Researcher: The target is a ferritin/DPS domain-containing protein from Streptomycetaceae: MNSPMAAESGCDLMKRLAKDLKLSIAKTQEHADQVASRIAELEAQANPDQSQISALKQALEVLRKKIEDERASLSELEDVISENC

The starting binder is a nanobody, numbered sequentially rather than by an antibody scheme: EVQLVESGGGVVQPGGSLRLSCAASGFTSNSGIMYWYRQAAGIERELIASIVATGIALYVDSVKGRFTISRDNSENTMYLQMNSLRAEDTGLYYCAKRTSSSGGPGYFNSLGGAVWGQGTLVTVSS

Modelled complex:
């Protein structure tokens, strides 16, 4: 019999959610780094496109907010895991 | 003061659907994990689903594929769409959120560290 036939514990469920959060944070950080690099390239041009730079800065702020929120959730979840697993 | 108020419970036949809401007030932030639990008569509350602020969700096996958790952070409201309801889904449904930083270590299934709503009753009966 394989493990999918047994009820998954609350501990196992919380560890899966933590893994998903870590993956999401890592992917979002890579994306944020790419956007930040693109902003730096545009700002270094002799005649920078301020409209494009502004749009990218807004996108970067959204990505950074997502990371902040997911790191807070991960911190809470790690406390739950430590206390119950 | 953080408050959670569940609504949307009722009586439904097997195979039916209900949508539960959990309205939250008094947060300083909409971050953090929100949880749905249920409790059948005479047993302990059990976790059924959770959702983080950015929408990543988790379900216990018994509800996976039938229930969908979601949240609207602009309205500070979490939802549970329940489809294909069964008699064993009957119970009192609670939402919960940890406020743990001021109260010491939080406990996932115990008093302290979490605020609970009053519950909304779901009855699945033929």
């Amino acid at each position: 019999m394989n493990s999918p036939m047994a009820a998954e514990s609350g501990c196992d469920l919380m560890k899966r959610l933590a893994k998903d959060l870590k993956l999401s944070i890592a992917k979002t950080q890579e994306h944020a780094d790419q956007v930040a690099s693109r902003i730096a390239e545009l700002e270094a041009q002799a005649n920078p496109d301020q409209s494009q730079i502004s749009a990218l800065k807004q996108a970067l702020e959204v990505l950074r907010k997502k990371i902040e929120d997911e790191r807070a959730s991960l911190s809470e979840l790690e406390d739950v895991i430590s206390e119950n697993c | 003061e953080v408050q959670l108020v569940e609504s949307g419970g009722g009586v439904v036949q097997p195979g039916g659907s209900l949508r539960l809401s959990c309205a939250a007030s008094g947060f300083t932030s909409n971050s953090g994990i929100m949880y749905w639990y249920r409790q059948a008569a005479g047993i302990e509350r059990e976790l059924i689903a959770s959702i983080v602020a950015t929408g990543i969700a988790l379900y216990v096996d018994s509800v996976k594929g039938r229930f969908t958790i979601s949240r609207d952070n602009s309205e500070n409201t979490m939802y549970l769409q329940m489809n294909s309801l069964r008699a064993e889904d009957t119970g009192l449904y609670y939402c919960a959120k940890r406020t743990s930083s001021s109260g010491g270590p939080g406990y996932f299934n115990s008093l302290g560290g979490a605020v609970w709503g009053q519950g909304t009753l779901v009855t699945v009966s033929s």

How does it sit?

Modeller: The structures and outcomes I describe are computed predictions, plausible but unverified by measurement. The nanobody lies across target helices. Its I33 and V52 cover the target's L17, L21, S73, E76 and L77, while its L58 rests against L13, R16 and L17. From CDR3, R98 forms a salt bridge with target E83, and F108 meets target M14, V80 and N84.

Researcher: What's the verdict on G32A with I33V, in CDR1?

Modeller: Unfavourable, with much weaker predicted binding. Position 32 grazes target E76 either way. Valine keeps isoleucine's contacts with target S73, E76 and L77, but the backbone hydrogen bond to E76 disappears. Either swap could be responsible.

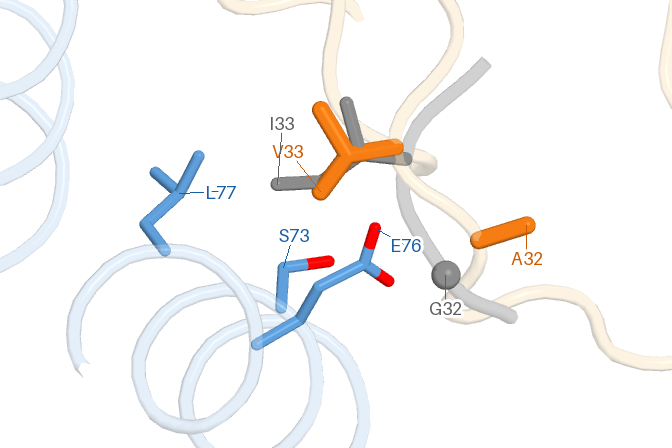
G32A and I33V near target S73, E76 and L77, with old side chains gray, new ones orange and target residues blue. Each close-up shows one of several predicted models, with close polar atoms joined by dashes; some don't hold up in repeat predictions, and the text doesn't count them.

Researcher: V52T: keep or toss, binding-wise?

Modeller: Toss; predicted binding worsens. In CDR2, valine touches target L17, L21 and S73, and threonine loses L17. It has a similar shape but replaces a methyl with a hydroxyl, which probably suits these leucines poorly.

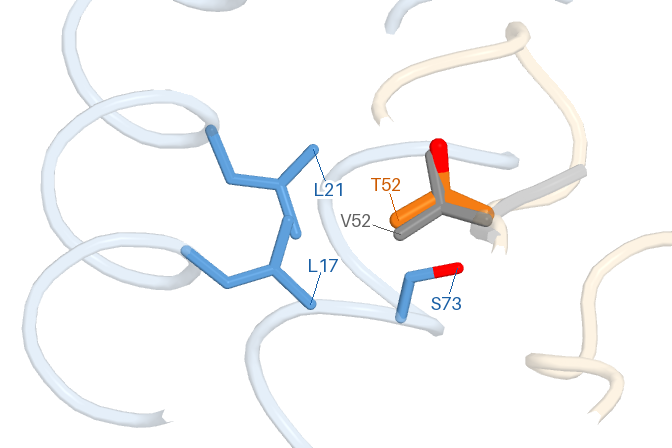
V52T beside target L17, L21 and S73.

Researcher: Would you expect A53G to loosen the binder's hold?

Modeller: Yes, the modelled hold loosens. Alanine brushes target S73, whereas glycine makes no lasting contact, and binder F108 loses target M14 and V80. Glycine may make CDR2 too flexible.

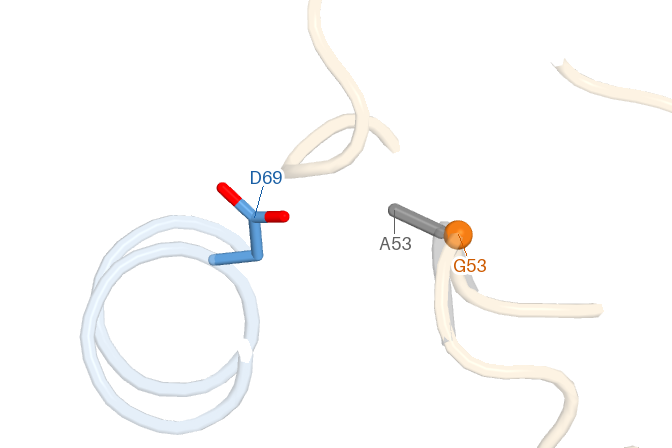
A53G with target D69.

Researcher: Say we put S50K into the binder. Gain, loss, or no real change?

Modeller: A large predicted loss. This CDR2 serine lightly touches target M14 and L17; with lysine, the binder cannot be placed reliably. A long, charged side chain probably fits badly against that hydrophobic patch.

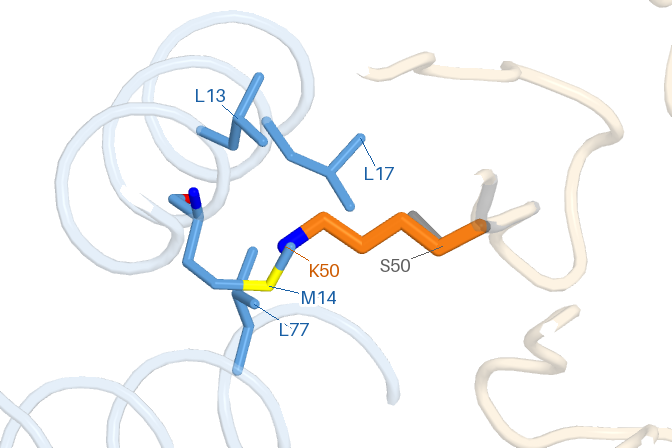
S50K, overlaid on the parent's pose, with target L13, M14, L17 and L77.

Researcher: Does Y35M improve complementarity at the interface?

Modeller: No, computed binding is far worse. The CDR1 tyrosine only skims target E76 and V80, yet methionine leaves the binding position uncertain. Those light contacts don't explain so large an effect, though the ring might support the binder's own loops.

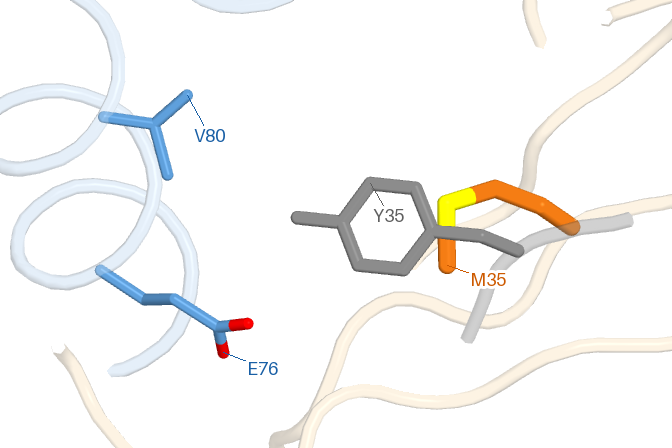
Y35M near target E76 and V80.

Researcher: What does I33L do to affinity?

Modeller: Nothing meaningful; predicted affinity holds steady. Leucine, equal in size and also hydrophobic, retains target S73, E76 and L77 and the backbone hydrogen bond to E76. Contacts gained elsewhere bring no clear benefit, so the starting design remains the parent.

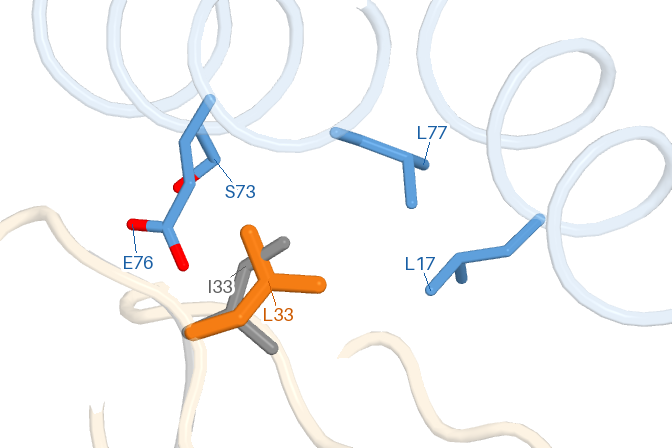
I33L among target L17, S73, E76 and L77.

Researcher: What's the verdict on S31K?

Modeller: Favourable: predicted binding improves. From CDR1, serine hardly reaches target D69, while lysine lies against it and forms a salt bridge. That charge pairing probably outweighs binder F108 losing target M14 and V80. This variant becomes the parent.

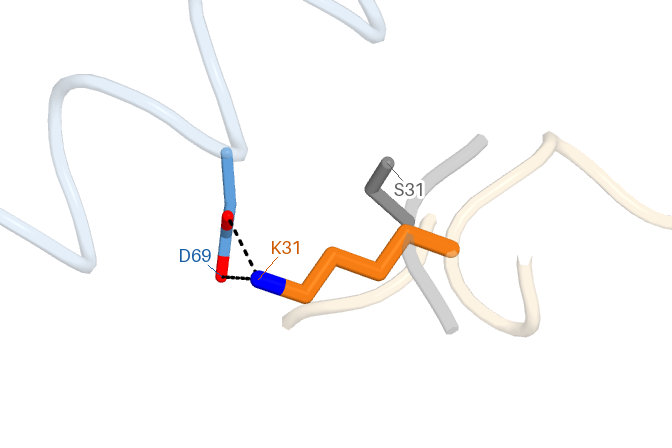
S31K beside target D69.

Researcher: I33L on this parent: keep or toss?

Modeller: Toss; modelled binding worsens. Leucine again preserves isoleucine's contacts, and CDR3 even gains some with target V80 and N84, so the contacts don't explain the drop. A swap that is neutral in one background can be costly in another.

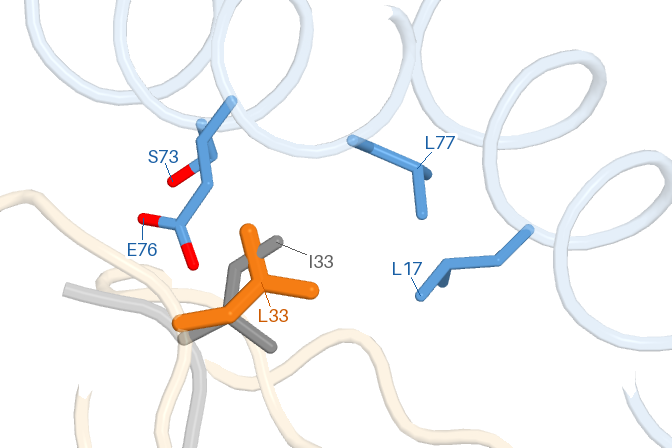
I33L with target L17, S73, E76 and L77.

Researcher: Would you expect Y107Q to loosen the hold?

Modeller: No, the predicted hold is about the same. The CDR3 tyrosine rests on target G10, C11 and N84, while glutamine merely brushes N84. Binder F108 picks up target C11, M14 and V80, perhaps compensating for the missing ring. The parent keeps Y107.

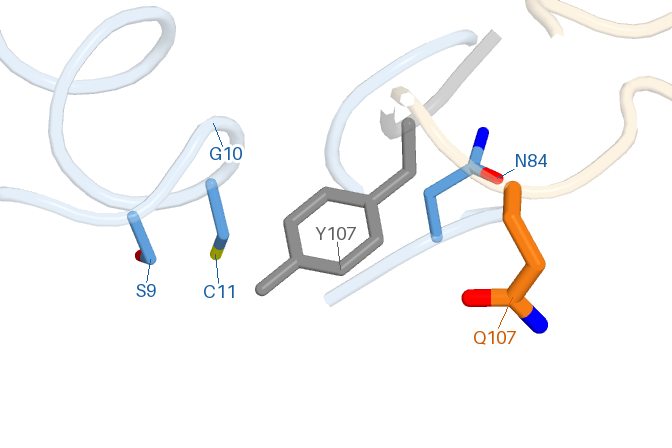
Y107Q near target S9, G10, C11 and N84.

Researcher: Say we combine I33P and R98Y. Gain, loss, or no real change?

Modeller: A large computed loss. In the parent, I33 hydrogen-bonds to target E76 through the backbone and R98 pairs with target E83; the variant has no dependable placement. Proline restricts the backbone and lacks an amide hydrogen, which could disturb CDR1, but this pair alone can't assign blame.

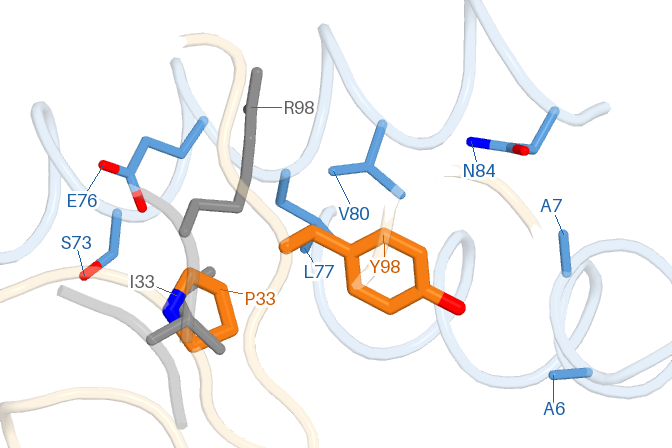
I33P and R98Y with target residues including S73, E76, L77 and V80.

Researcher: Does S102D improve complementarity?

Modeller: No, expected binding is essentially unchanged. The CDR3 serine just reaches target E83, and aspartate has no stable partner. It probably faces solvent, where its charge matters little. The swap isn't carried forward.

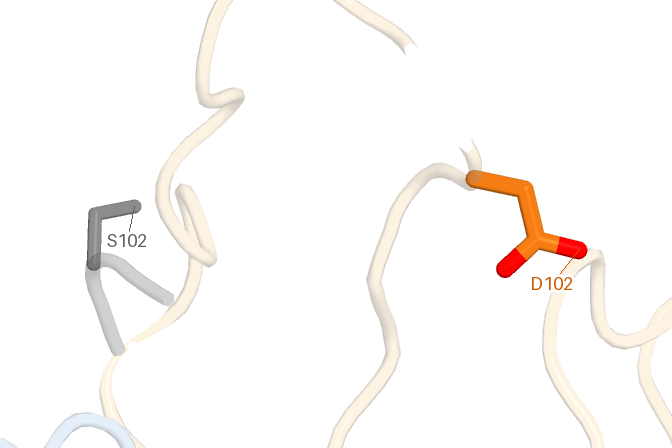
S102D, with the parent overlaid on the variant's pose and no target residue close enough to draw.

Researcher: What does R98Y alone do to affinity?

Modeller: It raises predicted affinity, and this variant becomes the parent. Tyrosine keeps arginine's contacts with target E76 and V80, adds D79, and replaces the E83 salt bridge with a hydrogen bond. Binder G112 also gains a backbone hydrogen bond to target N84. The ring may cover this helix better. That points to proline as the likely problem in the earlier pair.

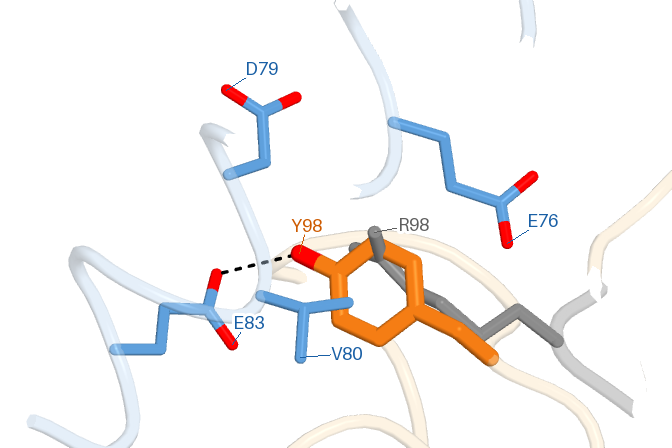
R98Y beside target E76, D79, V80 and E83.

Researcher: What's the verdict on L58E with S101G?

Modeller: Favourable: computed binding improves, and both swaps join the parent. In CDR2, glutamate keeps leucine's contacts with target L13, R16 and L17 and adds a salt bridge to R16, though it also meets the like-charged D20. In CDR3, position 101 shifts from grazing target E83 to grazing D79. Binder Y98 loses its D79 contact and E83 hydrogen bond, and G112 its bond to N84. The salt bridge plausibly drives the gain, but neither swap appears alone.

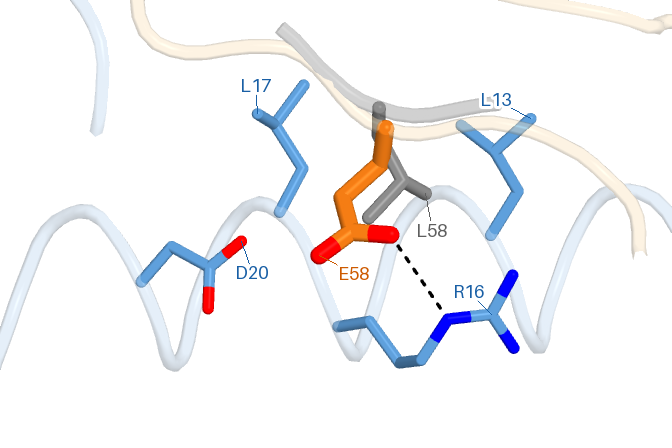
L58E among target L13, R16, L17 and D20.

Researcher: A57L with N109H: keep or toss?

Modeller: Toss; predicted binding worsens sharply. A57 in CDR2 lightly touches target L17 and D20, while N109 in CDR3 has no regular partner. With both swapped, it is unclear how the binder sits. Leucine may crowd the interface, but I can't separate its effect from histidine's.

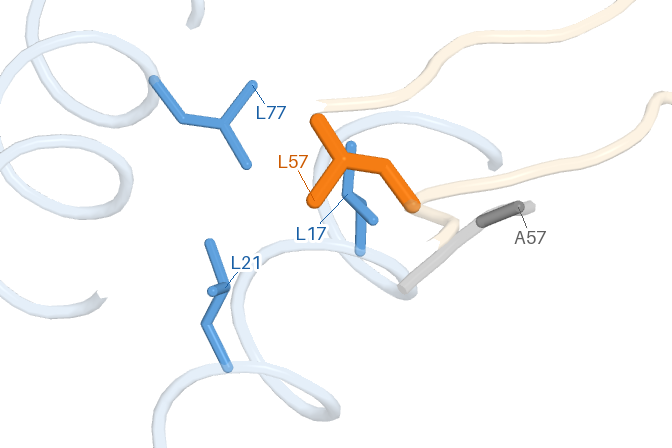
A57L, overlaid on the parent's pose, with target L17, L21 and L77.

Researcher: Would you expect Y59D to loosen the hold?

Modeller: No, the modelled hold barely changes. This CDR2 position makes a backbone hydrogen bond to target R16 with either residue, which probably explains its tolerance. The parent keeps Y59.

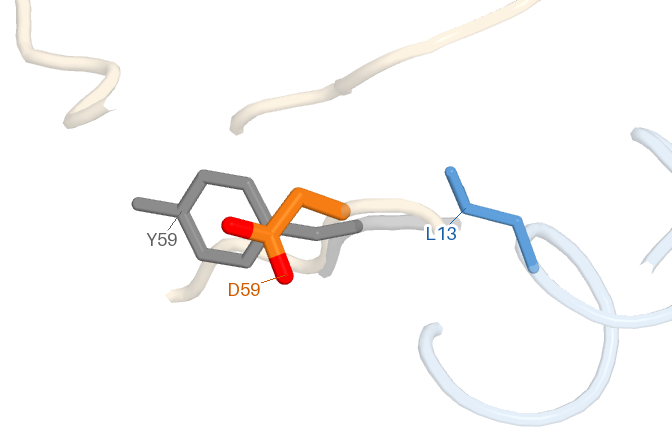
Y59D near target L13.

Researcher: Say we introduce N109D. Gain, loss, or no real change?

Modeller: No real change is predicted. Neither asparagine nor aspartate engages the target consistently from this CDR3 position, so the added charge seems to have little to act on. The parent stands.

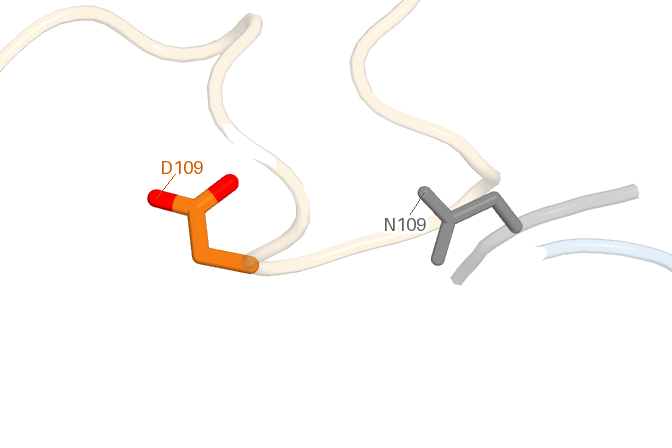
N109D, with the parent overlaid on the variant's pose and no target residue close enough to draw.

Researcher: Which design ranks best overall?

Modeller: The one carrying S31K, L58E, R98Y and S101G. Its predicted binding is far better than the starting design's, and its interface is modelled with confidence. Its sequence is: EVQLVESGGGVVQPGGSLRLSCAASGFTSNKGIMYWYRQAAGIERELIASIVATGIAEYVDSVKGRFTISRDNSENTMYLQMNSLRAEDTGLYYCAKYTSGSGGPGYFNSLGGAVWGQGTLVTVSS

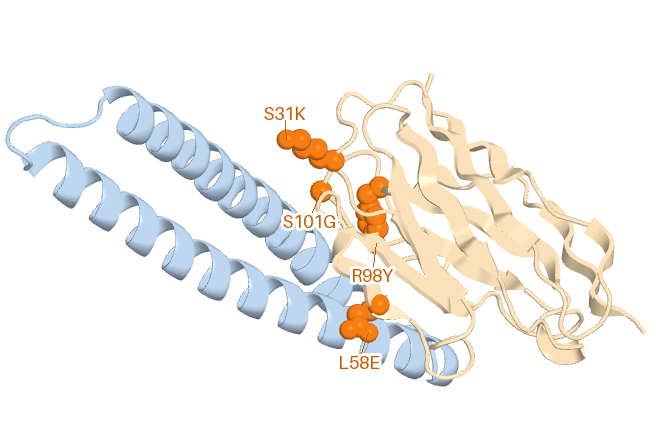
The whole final complex, with the target pale blue, the binder pale orange and side chains that differ from the start as orange spheres.

Researcher: So what does this target want from a binder?

Modeller: The predictions favour a hydrophobic centre with complementary charges around it. In the centre, keep binder I33 against target S73, E76 and L77, and binder V52 against L17 and L21. Around them, they favour lysine at 31 for target D69 and tyrosine at 98 against target V80. Glutamate at 58 pairs with target R16, though its benefit is only seen alongside glycine at 101.

They also favour leaving binder Y35, S50 and A53 in place, despite their light contacts. Avoid threonine at 52, a long charged residue at 50, and probably proline at 33, where even leucine can cost. The pairs G32A with I33V and A57L with N109H also fare badly. Binder positions 59, 102, 107 and 109 tolerate the single swaps discussed, but with no predicted gain.